The target was a thioredoxin-like fold domain-containing protein from Acidobacteriota.

Target sequence: MAYFSDPDARVLADRLQSLQSPVRLTFFTQSLDCESCPATKGILDGLAAASPLVTVDEHDLLLDKGLAETMGIERAPAVAVVGETDPGVRFYGAPEGYELVSLLDAILAVSANDSGLSATTRQRLVGLTEALHLQVFSTPT

Starting minibinder sequence: MSELPIEVIERILGEPPEEEDEEDEEVIEDEDEIVIFVRNPEDVVNNAFKWAIQLKGNSRVEIFANGPARIVIRR

Here is the predicted structure of the unmutated complex.
């Protein structure tokens, strides 16, 4: 079953037509105790259908535990947005509503692989000696 | 580990709230994290992705679909 309506699929395709390079959505799912995993899979399959530059690389959290640990992923559903390199962007839970917009923005940013940051901001980042770890929580709906 | 410079935190959160906007935010800070309760955390997200790209994997940006709405900076 298609997760997105035809109009919604067209909106996705329009947003994704500006992609500049391939983006891999590395998806960790779980068959037990994962109520939101089916919806997440549906969303990701819809994104891959909307652009030939978007692929979904599906893994099971338990069967592929080694890869999950390497990527710092301990829960399902989880989506890593990976371009030429892995910038460390992770989504947890079904990316619905505003989270879908954020996922699309992550795909676009990763595909562009150019931060677009000002020289001033790049200079501020030179002073960071440790990795930045940022978590953003949104209210469902 | 080094502390994140305040100017970089302001950049992650967008322009620093001036007098009126700052009154709507609650900030909790301890040794392990800075928690900022915000109404629209997604407003920060695009800046966070730009940071992740610039830092080329020397960063981790995690988006959770569960509340309450907040931004957490891990130390």
């Amino acid at each position: 079953m298609a997760y997105f309506s035809d109009p919604d699929a067209r909106v996705l395709a329009d947003r994704l037509q500006s992609l500049q390079s391939p983006v891999r959505l590395t998806f960790f799912t779980q068959s037990l105790d994962c109520e939101s995993c089916p919806a997440t899979k549906g969303i990701l399959d819809g994104l891959a259908a909307a652009s030939p530059l978007v692929t979904v690389d599906e893994h099971d959290l338990l069967l592929d535990k080694g890869l999950a640990e390497t990527m710092g992923i301990e829960r399902a559903p989880a989506v890593a947005v990976v371009g030429e390199t892995d910038p460390g962007v992770r989504f947890y839970g079904a990316p619905e509503g505003y989270e879908l917009v954020s996922l699309l923005d992550a795909i676009l940013a990763v595909s562009a692989n150019d931060s677009g940051l000002s020289a001033t901001t790049r200079q501020r980042l030179v002073g960071l000696t440790e990795a930045l770890h940022l978590q953003v929580f949104s209210t469902p709906t | 580990m080094s502390e994140l410079p305040i100017e970089v935190i302001e950049r992650i959160l967008g322009e620093p709230p001036e007098e009126e906007d700052e009154e709507d935010e609650e900030v909790i800070e301890d040794e392990d994290e800075i928690v900022i309760f915000v109404r629209n955390p997604e407003d920060v997200v695009n800046n966070a992705f730009k940071w992740a790209i610039q830092l080329k994997g020397n960063s981790r940006v995690e988006i959770f679909a569960n509340g309450p709405a907040r931004i957490v900076i891990r130390r």

All structures were computed, and every binding outcome is a prediction drawn from a modelled interface rather than a measurement.

The first variant, N58V+F64I, was predicted to weaken binding greatly. Binder loop residue N58 had touched target A131 and paired with the L132 backbone, while F64, in the binder's third strand, had rested against target R75, Y92, Q135 and F137. The variant could not be placed reliably, leaving the cause unresolved.

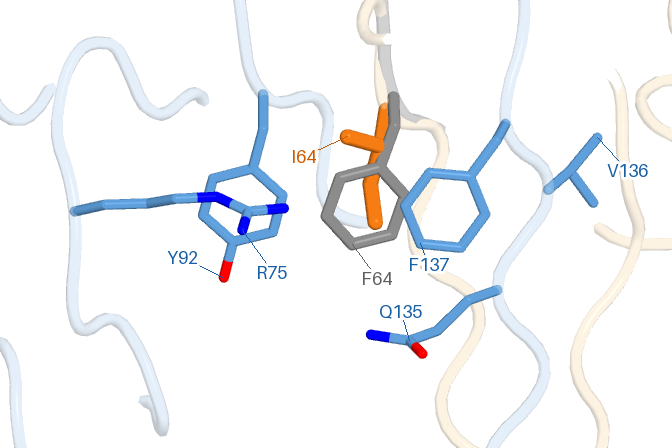
F64I is shown near target R75, Y92 and F137, with the old side chain gray, the new one orange and target residues blue. Throughout, dashed lines are the polar contacts of just the one model drawn; the description keeps to bonds found in a majority of the models.

With Q54Y+E62Y+F64I, the modelled interface deteriorated sharply. In the binder's second helix, Y54 lost glutamine's hydrogen bond to target S115. In the third strand, Y62 exchanged hydrogen bonds to target Y92, H133 and Q135 for one to the G72 backbone, and the smaller I64 no longer reached target R75. Any of these losses could have mattered.

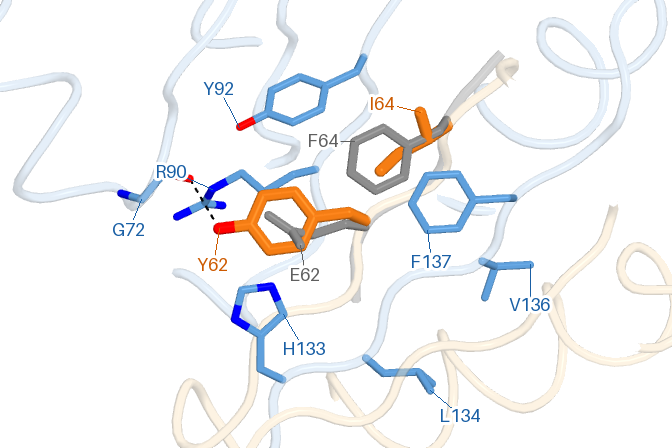
E62Y and F64I are shown with target G72, R90, Y92, H133 and F137.

For L4K+V45P, predicted affinity was far lower. L4, in the binder's first helix, had touched target L128, and V45, in the second, had touched target V136. No dependable arrangement emerged. Lysine added charge at a nonpolar contact, and proline may have distorted the helix.

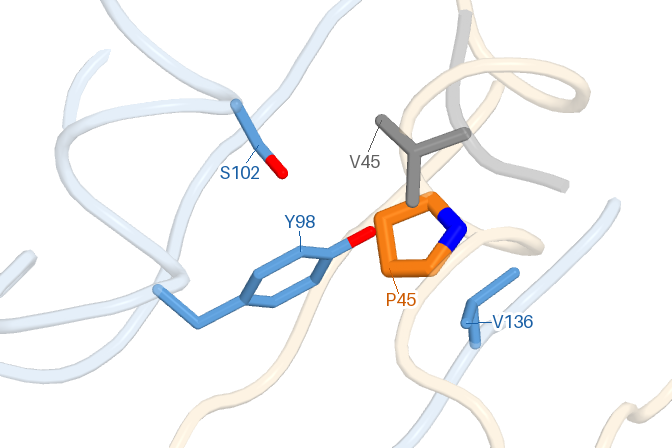
V45P is shown near target Y98, S102 and V136.

The predicted effect of F49Y+N58R was strongly negative. Binder F49 had projected from the second helix into a largely nonpolar patch including target V89, F91 and A106. A hydroxyl there, or a long charged chain at loop position 58, may have fitted poorly, but the model was too uncertain to tell.

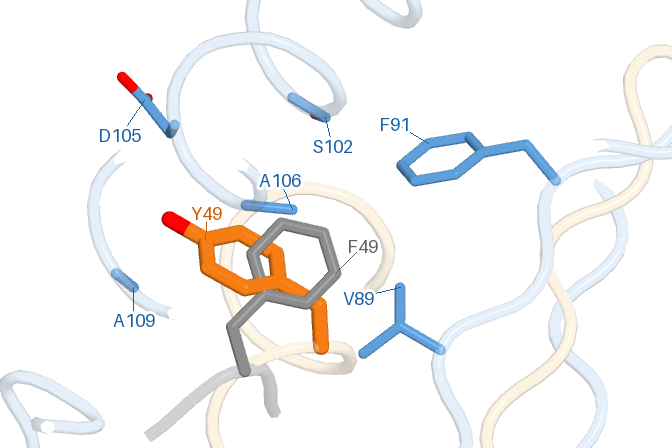
F49Y is shown among target V89, F91, S102, D105, A106 and A109.

K50R+S59I+N66E was predicted to strengthen binding. R50, in the binder's second helix, added a hydrogen bond to the target S115 backbone. I59, opening the third strand, traded serine's bond to the target P87 backbone for nonpolar contact with L128. Loop residue E66 kept its backbone pairing with target S138, touched F137 and formed a salt bridge with target R75. Together these gains plausibly outweighed the losses, which included binder N46's bond to target D105. This became the working design.

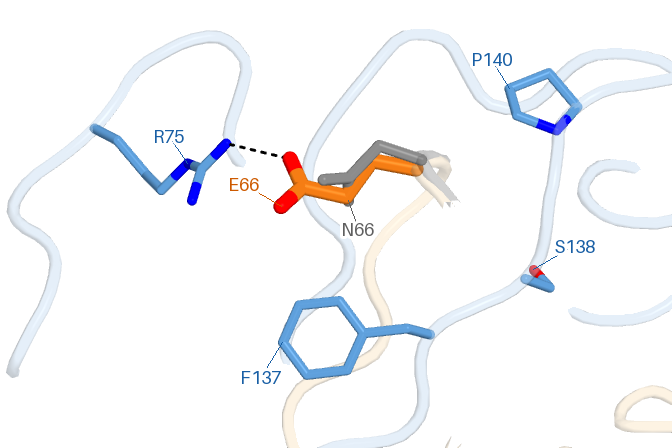
N66E is shown with target R75, F137, S138 and P140.

W51F+R74T left predicted affinity about the same, and neither change was kept. At binder helix position 51, phenylalanine touched target L117 and L125 where tryptophan had touched L125 and L128, suggesting that either ring suited these leucines. T74, in the fourth strand, lost a hydrogen bond to target Q135 but preserved backbone pairing with H133.

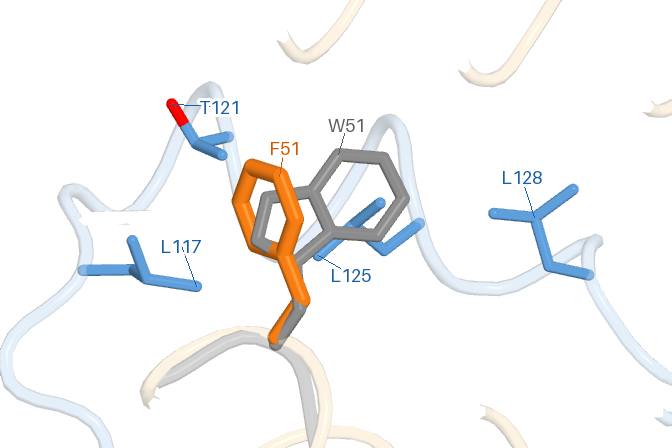
W51F is shown beside target L117, T121, L125 and L128.

The modelled interface held steady with I12L+F49M, which was also set aside. In the binder's first helix, L12 lost isoleucine's contact with target L134, although binder I59 picked up that residue. Flexible, nonpolar M49 reproduced phenylalanine's contacts with target V89, D105 and A106, so a ring appeared dispensable there.

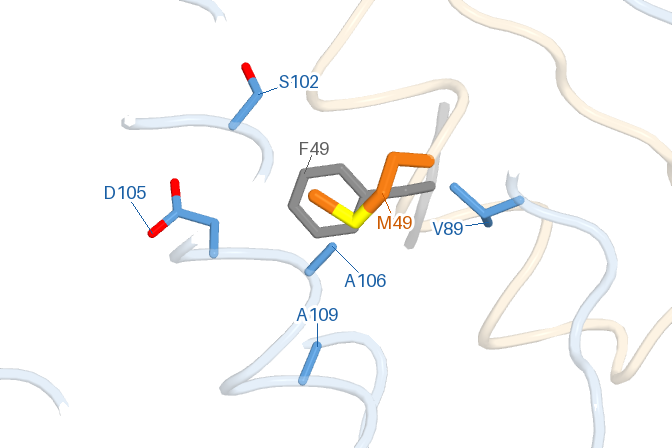
F49M is shown with target V89, D105 and A106.

V44F+R50M, both in the binder's second helix, had little predicted effect and was not retained. F44 lacked valine's contact with target V136. M50 still lay along target S115 and L117 but could not make arginine's hydrogen bond. New contacts from binder N46 and F49 may have compensated.

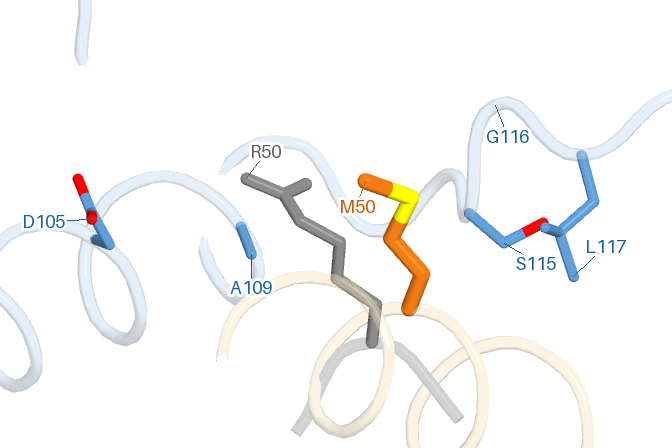
R50M is shown alongside target S115, G116 and L117.

E66P+I71H was predicted to diminish binding severely. Binder I71, in the fourth strand, had only grazed target L134 and Q135. Proline at loop position 66 could neither form the salt bridge to target R75 nor donate a backbone hydrogen bond. That offered a possible explanation, though no trustworthy complex was obtained.

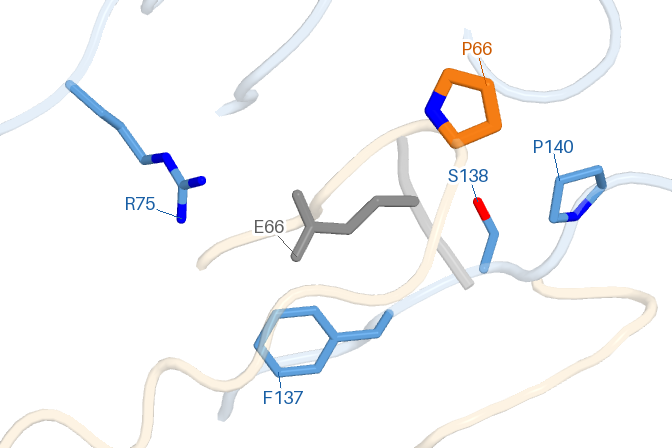
E66P is shown near target R75, F137, S138 and P140.

Predicted affinity fell steeply with P41R+I53N+R60W. In the binder's second helix, R41 lost proline's contact with target S138, while N53 gained hydrogen bonds to the target A109 and D114 backbones but gave up P87 and V110. In the third strand, W60 shifted toward target G88 and R90, losing arginine's bonds to the M71 and G72 backbones. The new polar contacts seemingly did not repay the losses.

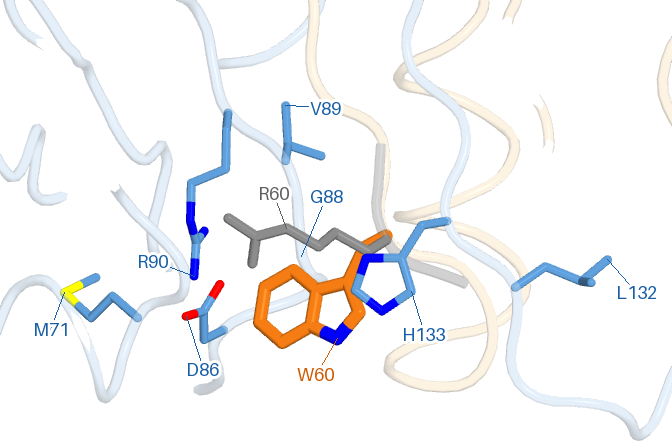
R60W is shown with target M71, G88, R90 and H133.

P41K+R75Y also had a large negative predicted effect. Lysine at binder position 41, like arginine, lost target S138. At the binder's C-terminus, tyrosine settled against target L132, which arginine had merely brushed. Proline often suits the start of a helix, so replacing it may have been costly, but the contacts did not clearly explain so large a decline.

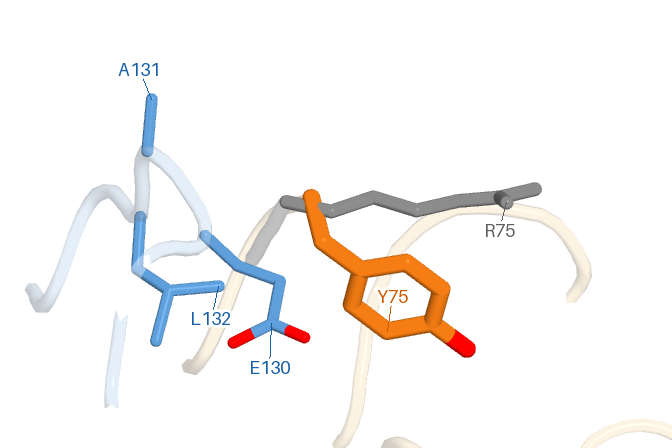
Binder R75Y is shown near target E130, A131 and L132.

L55K+E62S was predicted to boost binding. At the end of the binder's second helix, K55 replaced a nonpolar contact with hydrogen bonds to the target L125 and L128 backbones, a fitting role for an amine near the end of a target helix. In the third strand, S62 bonded to target H133 instead of Y92 and Q135, keeping backbone pairing with L134 and V136. Binder E66 gained pairing with target T139, perhaps because the smaller serine let the strands settle. Both changes entered the working design.

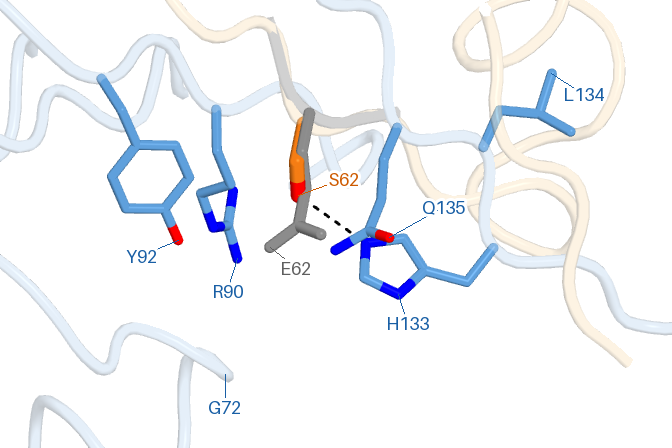
E62S is shown among target R90, Y92, H133, L134 and Q135.

With S62E+F64I+E66N, predicted affinity was much lower. Binder E62 recovered its bonds to target Y92 and Q135, but I64 again missed target R75, and N66 lost both the salt bridge and the T139 pairing. Target R75 thus lost both partners. Every variant containing F64I had fared poorly, although that change was never tested alone.

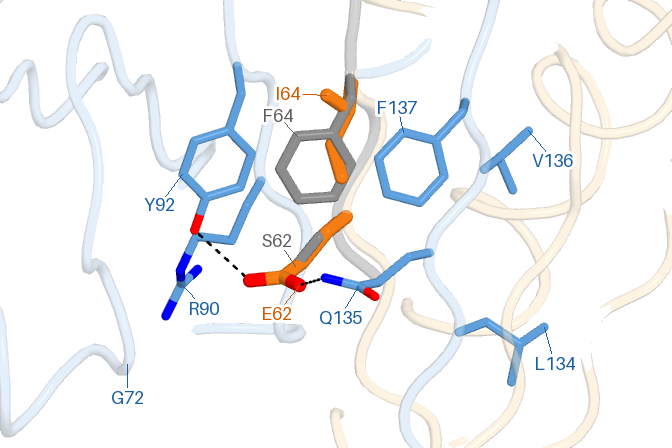
S62E and F64I are shown with target R90, Y92, Q135 and F137.

R11P+A48K was predicted to weaken binding drastically. Binder R11, in the first helix, had bonded to the target R124 backbone, and A48, in the second, had sat at the fringe of target V136. Proline may have disrupted the helix, or lysine crowded a small space, but the variant's placement was too uncertain to decide.

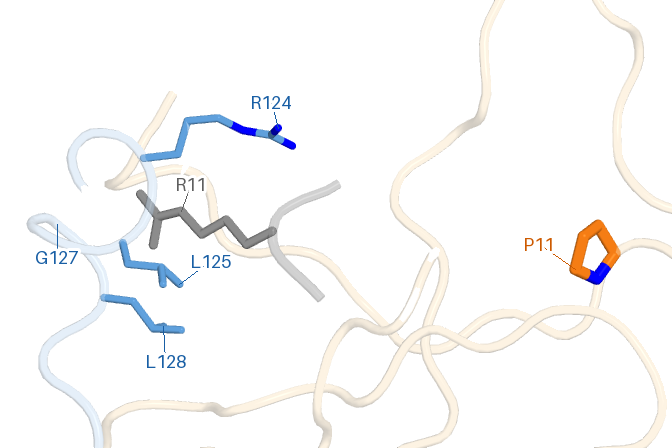
R11P is shown near target R124, L125, G127 and L128, with the variant overlaid on the earlier design's pose.

The modelled interface deteriorated with F49I+R60I+A65V. In the binder's helix, I49 touched target F91 but lost D105, and in its strand, I60 lost the hydrogen bond to target H133. Loop residue V65 exchanged target G93 for P140, while neighbouring E66 lost its T139 pairing. The extra bulk may have displaced this loop.

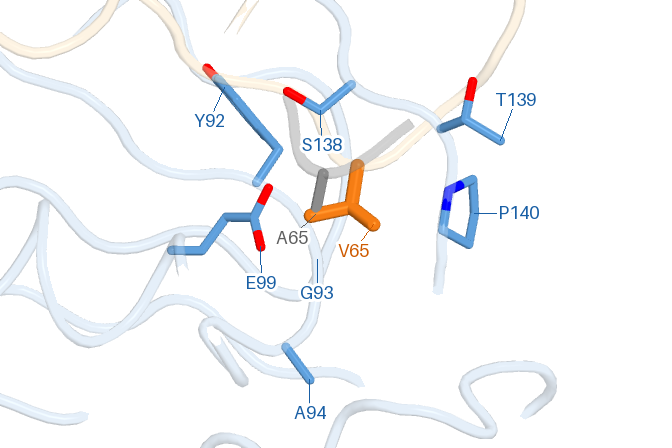
A65V is shown with target Y92, G93, E99 and P140.

For V45T+N58L+R70F, the predicted effect was heavily negative. The more polar T45 in the binder's helix kept only a glancing contact with target V136. Loop residue L58 lost asparagine's hydrogen bonds to the target T129 and E130 backbones, whereas F70, in the fourth strand, preserved arginine's contacts with target F137. The first two changes seemed likelier causes, though neither was isolated.

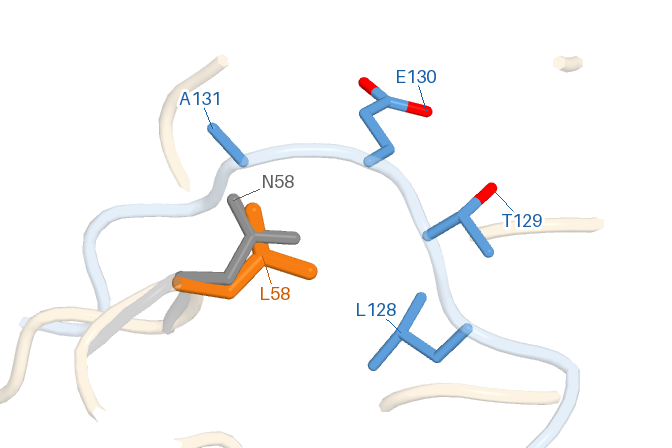
N58L is shown beside target L128, T129, E130 and A131.

The best design carried K50R+L55K+S59I+E62S+N66E. Its interface was confidently modelled, and its predicted affinity was far higher than at the start.

Final sequence: MSELPIEVIERILGEPPEEEDEEDEEVIEDEDEIVIFVRNPEDVVNNAFRWAIQKKGNIRVSIFAEGPARIVIRR

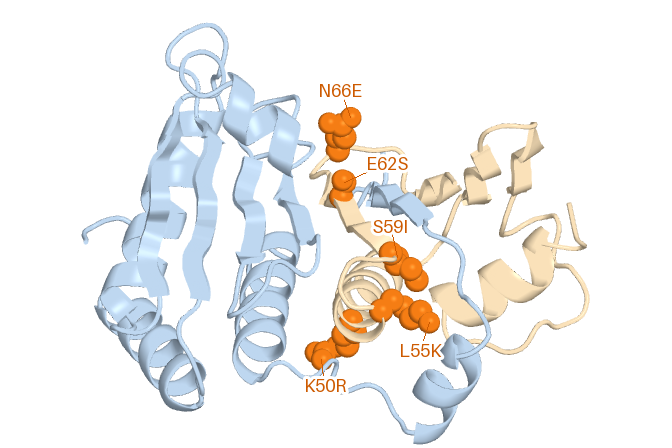
The final complex is shown with the target pale blue, the binder pale orange and the side chains that differ from the start as orange spheres.

Against this target, the predictions favored a binder that extended the target's sheet. Binder residues 58–66 paired with the backbone of target G88–Y92 and L132–T139, and residues 70–74 ran along H133–F137. The preferred side chains were asparagine at 58, isoleucine at 59, arginine at 60, small residues at 62 and 65, and phenylalanine at 64 beside glutamate at 66, both engaging target R75.

Along the binder's second helix, the predictions favored nonpolar V45 and I53, phenylalanine or methionine at 49, and an aromatic ring at 51. Q54 bonded to target S115, and K55 to the backbone of L125 and L128. Positions 12, 44, 50 and 74 tolerated the alternatives tried.

The predictions argued against proline at binder positions 11, 45 or 66, a basic residue in place of P41, and the tested replacements of N58, R60 and F64. Because changes always came in groups, these preferences remained inferences, best supported where several variants agreed.